Reshaping a minibinder against a Sen15 domain protein

A helical leucine offers its greasy side chain at one side of the binding site, near a strand that runs out into a valine-bearing loop. This surface belongs to the target, a tRNA-splicing endonuclease subunit Sen15 domain-containing protein from Dothideomycetes. All structures and binding effects described here are computed, not measured.

The target sequence is: MAMESPSKALVPAPSALTNLLKSQTPPSSHPAHLHHLALQIQHNLQHQHGWTALRIHTHSPVNHTPLQRPLLSGLPPHRLYTHPDEQAELLKELERRRKAARKSGISADSENVVVPEPEREWVLPTKLNEKWSLGRMAEVFDGVEIAPPSGENNVRDVSEEESGKQGNENKWKQTKRIVLATVDEDSTVVYYIVHDGVVKPRQN

The starting minibinder, 77 residues long, is: SEEEIMKEFMAKFESGELGLEFESDDMKISSKKFFDASMEFFKSKGLDLDEVLQNNPVVARFFMEFLMEYGFITPIN

Predicted structure:
Amino acid sequence: MAMESPSKALVPAPSALTNLLKSQTPPSSHPAHLHHLALQIQHNLQHQHGWTALRIHTHSPVNHTPLQRPLLSGLPPHRLYTHPDEQAELLKELERRRKAARKSGISADSENVVVPEPEREWVLPTKLNEKWSLGRMAEVFDGVEIAPPSGENNVRDVSEEESGKQGNENKWKQTKRIVLATVDEDSTVVYYIVHDGVVKPRQN
Amino acid sequence: SEEEIMKEFMAKFESGELGLEFESDDMKISSKKFFDASMEFFKSKGLDLDEVLQNNPVVARFFMEFLMEYGFITPIN
Repeated sequence: MAMESPSKALVPAPSALTNLLKSQTPPSSHPAHLHHLALQIQHNLQHQHGWTALRIHTHSPVNHTPLQRPLLSGLPPHRLYTHPDEQAELLKELERRRKAARKSGISADSENVVVPEPEREWVLPTKLNEKWSLGRMAEVFDGVEIAPPSGENNVRDVSEEESGKQGNENKWKQTKRIVLATVDEDSTVVYYIVHDGVVKPRQN
Repeated sequence: SEEEIMKEFMAKFESGELGLEFESDDMKISSKKFFDASMEFFKSKGLDLDEVLQNNPVVARFFMEFLMEYGFITPIN
């Protein structure tokens, strides 16, 4: 078999290769395969898991230096993690709403649902078979804030000073976390939540 | 064996022999302190923990279960 079939272009001249190299000449210092991995996971999050407001980050919002690798941030359609104390407060709020509904003569059963709002999450793209180190995980945490930046792609998203809403929405979010995305050999993506720290388990 | 060394690490971590203190009433140890201590413990046994985890599925499973027990990793779905 051997024959390429040039339909309109012969074997590309050096200018075509040069254009490809220029398009890969980066604003980013990261290798192309890491960007490809981030894009693969971005598409998986968007199309399989319904995430919105997805962004790729090449530089730390903390110190403005390059991250170890491109990270994602985005908004899942449902809350991925609820702190136990937050869970307890949600149950208290549900009970208050049920009491109020009974006093007003409104049915208490169907209208008193309290669902935590989704939160933006960081995502760390990885492959299952790559060599990974625990020290590199700690470096990833050092390069991120508790809450991912929002509104970066939306200039008109300057509601209310664009300031206070981002950092103060959830008082129980006091520990950094990141969604670890791992692509296995079958191109299946598996997700875990990784927290910046260990906590002593509850004893019976 | 590497499995026995991992079990020794876990026992010493839980007993406090590694000198790691939970920092607050919330009983937390930062990921950096925890990982540095685990790497140093394995290094003291002549091992690189990262290599052990990559090459020894039994030990990697023990470590993963330990990390999940201590809240470092939680699964999604």

The leucine is target L134, and the binder's helices gather around it. A short binder strand pairs with the target strand Y191 to H195, while binder loops meet the target loop D196 to P201. Each mutant is made from the baseline, meaning the best design so far, and is compared with it. Replacements are always in the binder.

The first mutant is E23K/Q54K/E69D/Y70G. Binder E23 has no steady contact, Q54 rests on target K131, and E69 grazes target P201. Binder Y70 lies against target V198, K200 and P201 and shares a backbone hydrogen bond with V199. Predicted binding is far weaker, and no reliable bound structure emerges. Losing the tyrosine ring is a plausible cause, but the replacements cannot be separated.

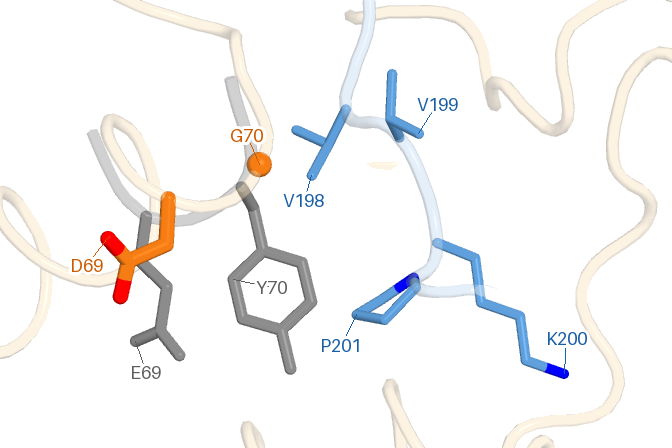
Y70G and E69D near target V198 to P201, with old side chains in gray, new ones in orange and target residues in blue. These views use one predicted model apiece and draw its polar contacts as dashes; some don't hold up in repeat predictions, and the text doesn't count them.

I29K changes a loop residue that meets target V198 through both packing and a backbone hydrogen bond. Predicted affinity is much lower. The binder cannot be placed with confidence, probably because a charged lysine is a poor partner for a nonpolar valine.

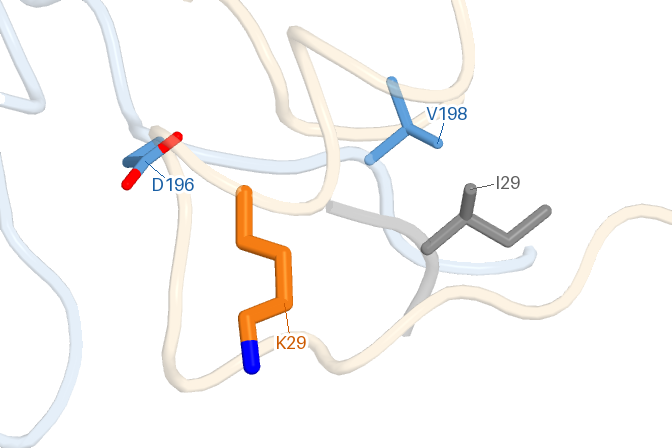
I29K, laid onto the earlier design's pose, beside target D196 and V198.

F35Y adds a hydroxyl to a ring in the binder's second helix that leans on target L134. Predicted binding is about the same, so the baseline stays. The tyrosine touches target L134 and G135, but binder L49 and D50 lose contacts with L134, so gains and losses may cancel.

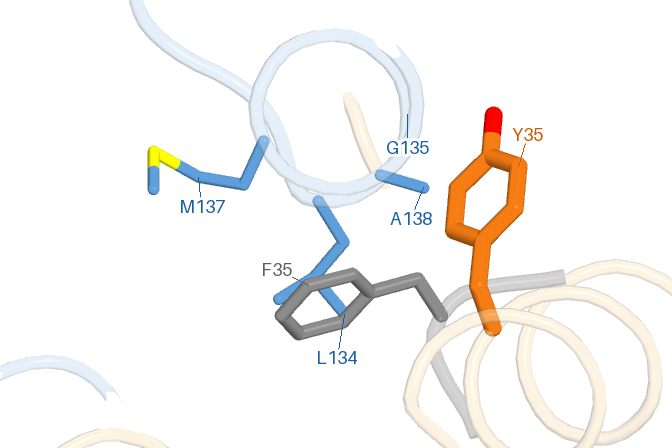
F35Y with target L134, G135, M137 and A138.

In the same helix, S31E replaces a serine that sits against target D196 and hydrogen bonds to it. The result is far weaker predicted binding, with no dependable model of the complex. Glutamate likely crowds the spot and brings its negative charge too near the aspartate.

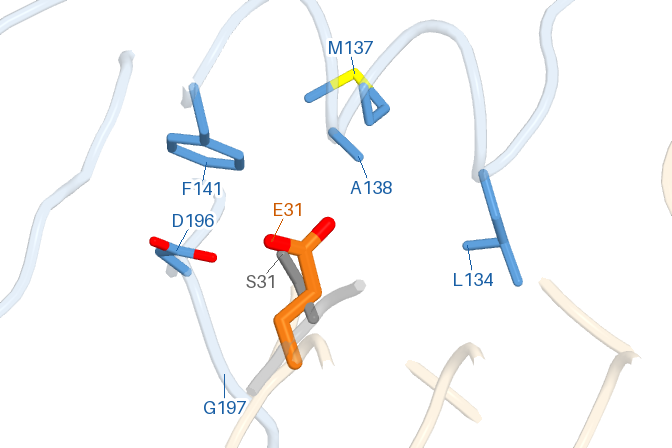
S31E among target A138, F141, D196 and G197.

F72G removes a loop side chain that covers target V194 and H195, at a position whose backbone also bonds to H195. Predicted affinity falls sharply, and the binding arrangement becomes uncertain. Glycine presumably leaves a hollow and loosens the approach to the binder's strand.

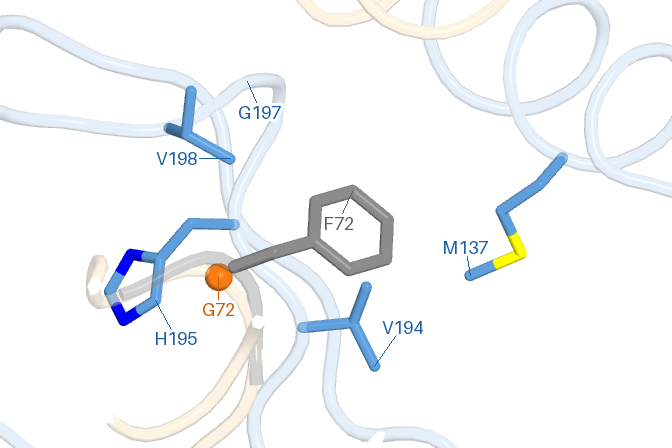
F72G near target V194, H195, G197 and V198.

F63L puts a smaller hydrophobic residue where the binder's fourth helix touches target L134. Predicted binding is weaker. The leucine still reaches L134, but binder I29 stops packing against target V198, suggesting that the larger ring helps support other parts of the interface.

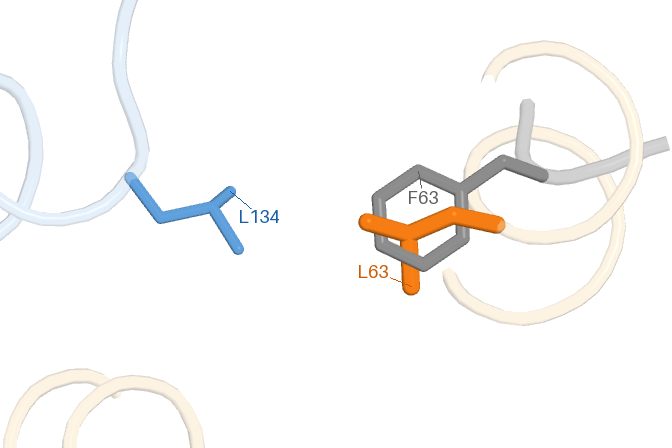
F63L beside target L134.

K28R exchanges a loop lysine, hydrogen bonded to target T175, for another positive residue. Predicted affinity is higher, and this mutant becomes the baseline. Arginine lies along target T175, H195, V198 and V199 and bonds to the backbone of G197. Since the charge is unchanged, its broad, flat tip and extra hydrogen bond donors are the likely advantage.

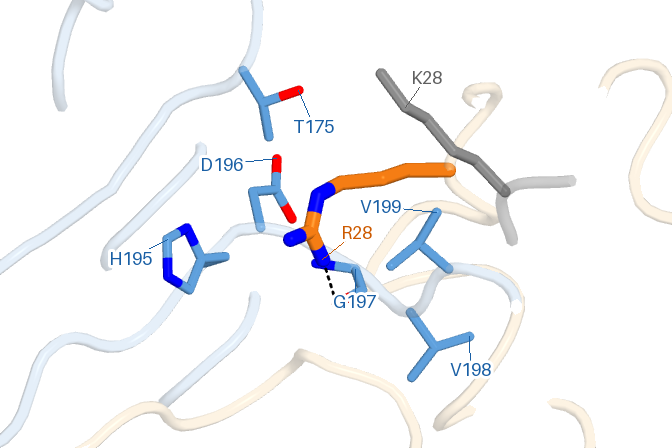
K28R with target T175 and H195 to V199.

G71Y places a large ring on a loop glycine that only brushes target H195, G197 and V199. Predicted binding weakens greatly. The tyrosine reaches target V199 and P201, but binder R28 and S31 both lose their bonds to the backbone of target G197. Glycine probably permits a close fit or a turn that tyrosine disturbs.

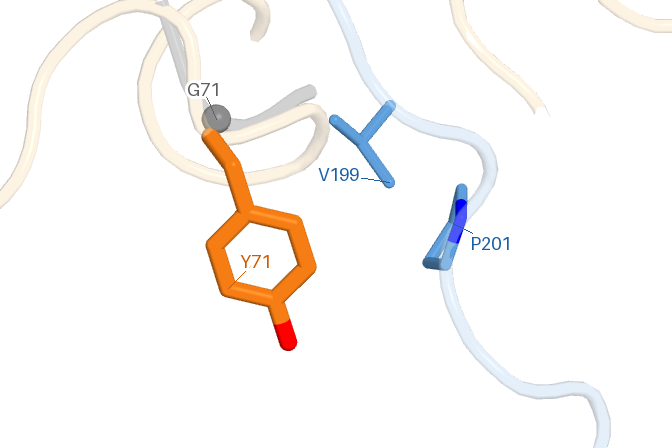
G71Y beside target V199 and P201.

R28H swaps the arginine spanning target T175 and the H195 to V199 stretch for histidine. Predicted affinity is lower, so arginine stays. Histidine touches target T175 and G197 and bonds to the backbone of D196, but like the original lysine, it seems unable to cover the valines.

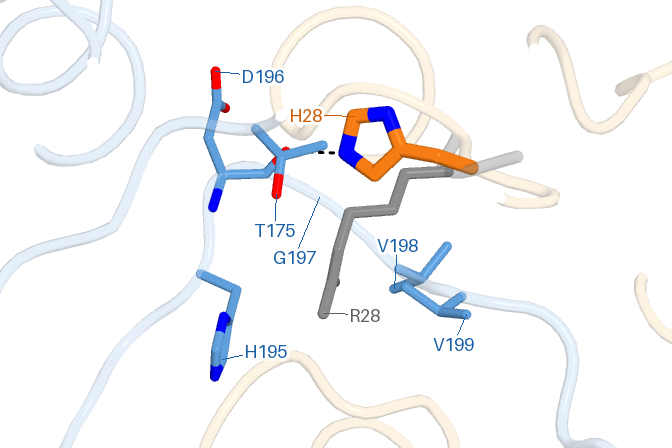
R28H with target T175 and H195 to V199.

Near the binder's C terminus, I76L alters a residue nestled against target L80, Y191, Y192 and I193. Predicted binding is stronger, and the replacement joins K28R in the baseline. Leucine trades target L80 for V179 and forms a backbone hydrogen bond with Y191, while binder I73 and P75 gain packing on the target strand. Moving the side chain's branch away from the backbone may let the strands pair further.

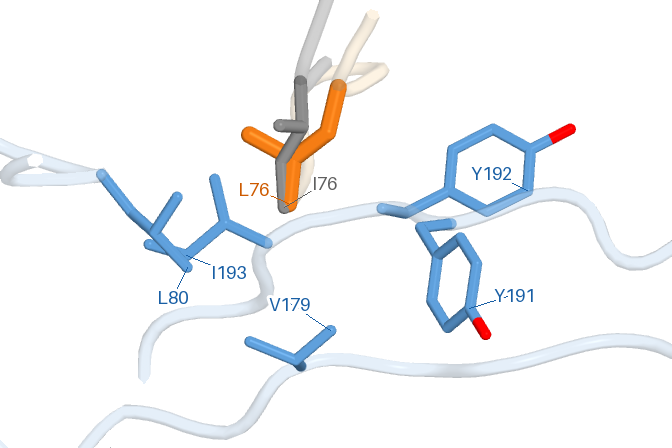
I76L among target L80, V179 and Y191 to I193.

D50L replaces an aspartate in the binder's third helix that touches target S133 and bonds to the backbone of L134. Predicted affinity is far lower. Leucine merely skims target W132, and binder L49 and L53 lose their hold on target L134. The aspartate's hydrogen bond may be what positions this helix.

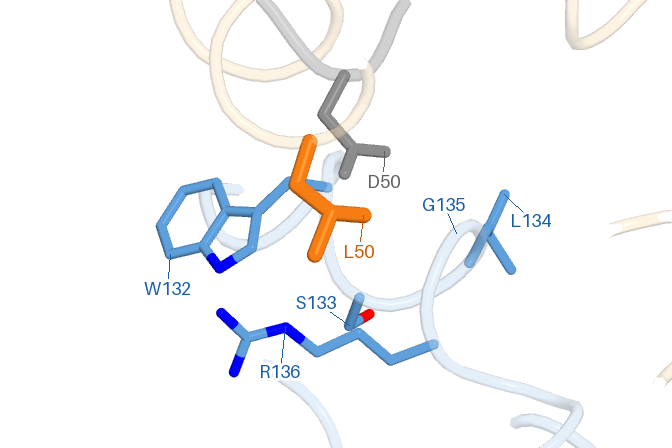
D50L near target W132 to R136.

I73V trims one carbon from a strand residue lying on target Y192 and V194. This gives much weaker predicted binding. Valine keeps both partners, while contacts elsewhere are both gained and lost. A looser fit is possible, but the contacts do not explain so large an effect.

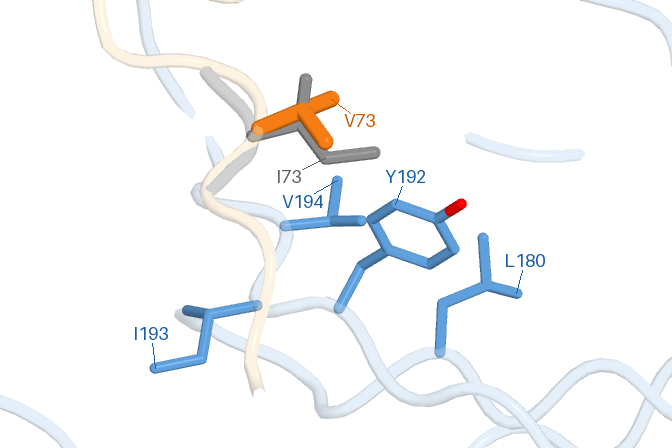
I73V with target L180 and Y192 to V194.

F13L/M27L/I29V/L76M makes several hydrophobic exchanges. Binder F13 and M27 lightly touch target V198, with M27 also near V199. Binder I29 holds target V198, and binder L76 holds target V179 and Y191 to I193. Predicted affinity drops steeply. Binder V29 keeps its backbone bond but loses its packing, and M76 lacks the backbone bond to target Y191. Either loss could matter, though neither is tested alone.

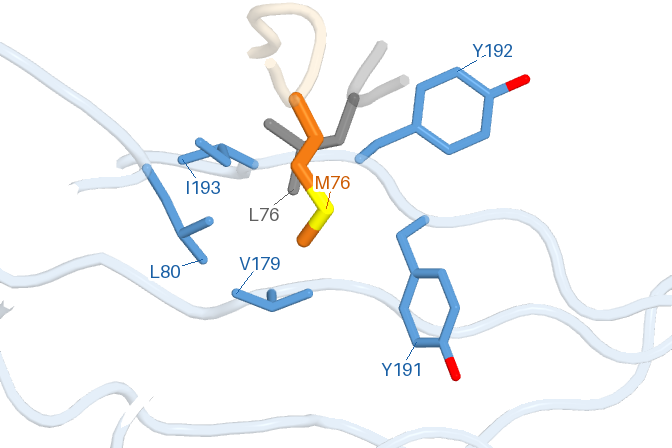
L76M among target L80, V179 and Y191 to I193.

D50G removes the side chain that meets target S133 and the backbone of L134. Predicted binding is far weaker. Glycine makes no lasting contact, and binder M39 and L53 come away from target L134. With both leucine and glycine costly here, the missing aspartate hydrogen bond is the likely common cause.

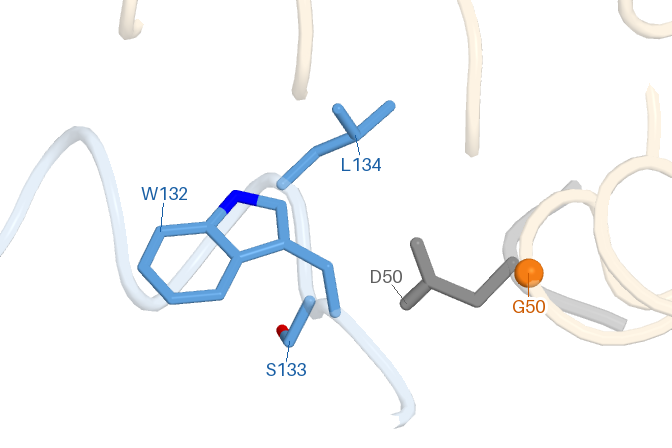
D50G beside target W132, S133 and L134.

F22Y/M27E/F35Y/F72M spans the interface. Binder F22 rests on target V198 to K200, and binder M27 grazes the valines there. Binder F35 touches target L134 and M137, while binder F72 covers target V194, H195 and G197. Predicted affinity is higher, and all these replacements enter the baseline.

Binder Y22 has no steady contact, whereas E27 hydrogen bonds to target H83 and, through its backbone, to K200. Binder Y35 meets target L134 and G135, and binder M72 bridges target L134, V194, G197 and V198. The new polar contact and the flexible methionine may both help, but neither is isolated. F35Y alone made little difference in the starting design.

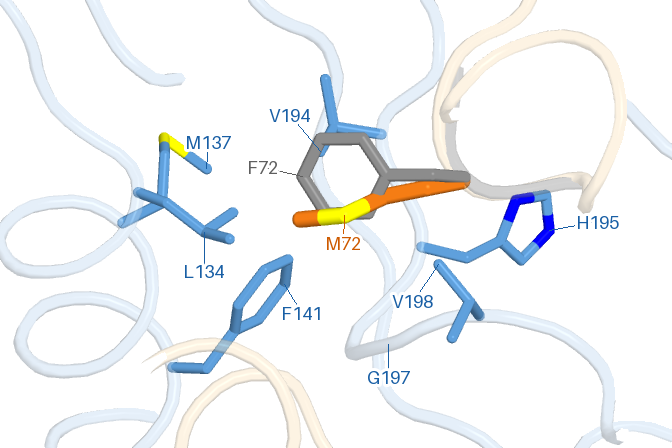
F72M among target L134, V194, H195, G197 and V198.

In E14A/R28P/M72F/L76I, the replaced glutamate only just reaches target P201. The arginine bonds to target G197, the methionine links target L134 to V194 and V198, and the leucine pairs with target Y191. Predicted binding is much weaker, so the baseline stands. Binder P28 touches only target T175 and G197, without the hydrogen bond, and binder I76 loses the bond to target Y191, although binder F72 remains well packed. These losses fit the earlier single replacements, but their shares in the outcome are unknown.

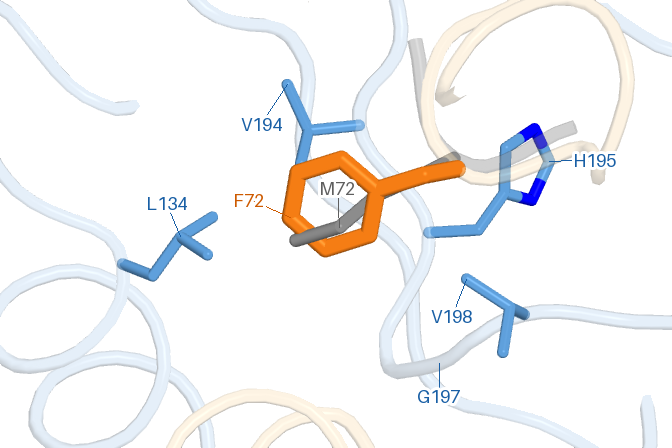
M72F among target L134, V194, H195, G197 and V198.

The best design overall carries F22Y/M27E/K28R/F35Y/F72M/I76L. Its predicted affinity is far higher than that of the starting design, and its interface is modelled with confidence.

Its sequence is: SEEEIMKEFMAKFESGELGLEYESDDERISSKKFYDASMEFFKSKGLDLDEVLQNNPVVARFFMEFLMEYGMITPLN

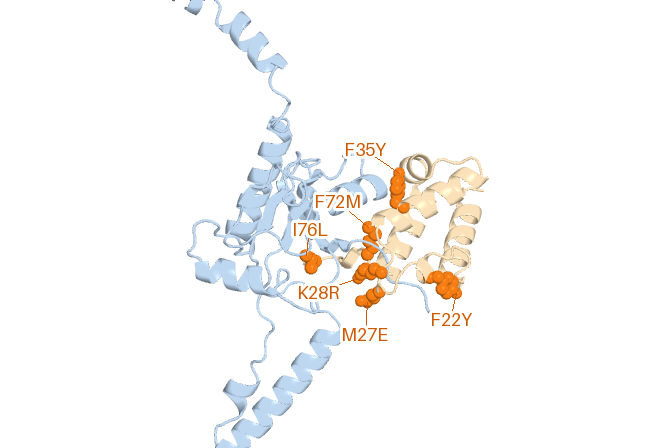
The whole final complex, with the target in pale blue, the binder in pale orange and side chains that differ from the start as orange spheres.

Against this target, the predictions favor backbone hydrogen bonds along Y191 to K200, supported by closely fitting side chains. Along the target strand, they prefer leucine at binder position 76, isoleucine at 73 and a sizable hydrophobic residue at 72, methionine in the best design. At the target loop, they prefer arginine at binder position 28, isoleucine at 29, serine at 31 and glycine at 71. Binder Y70 and E27 also make contacts, though their support comes only from combined replacements.

Around target L134, the predictions favor phenylalanine at binder position 63 and accept phenylalanine or tyrosine at 35. They also favor keeping binder D50, even though it is not among the final model's main contacts. They argue against lysine facing target V198, glutamate facing target D196, a bulky ring at binder position 71 and trimming the hydrophobic side chains that already fit.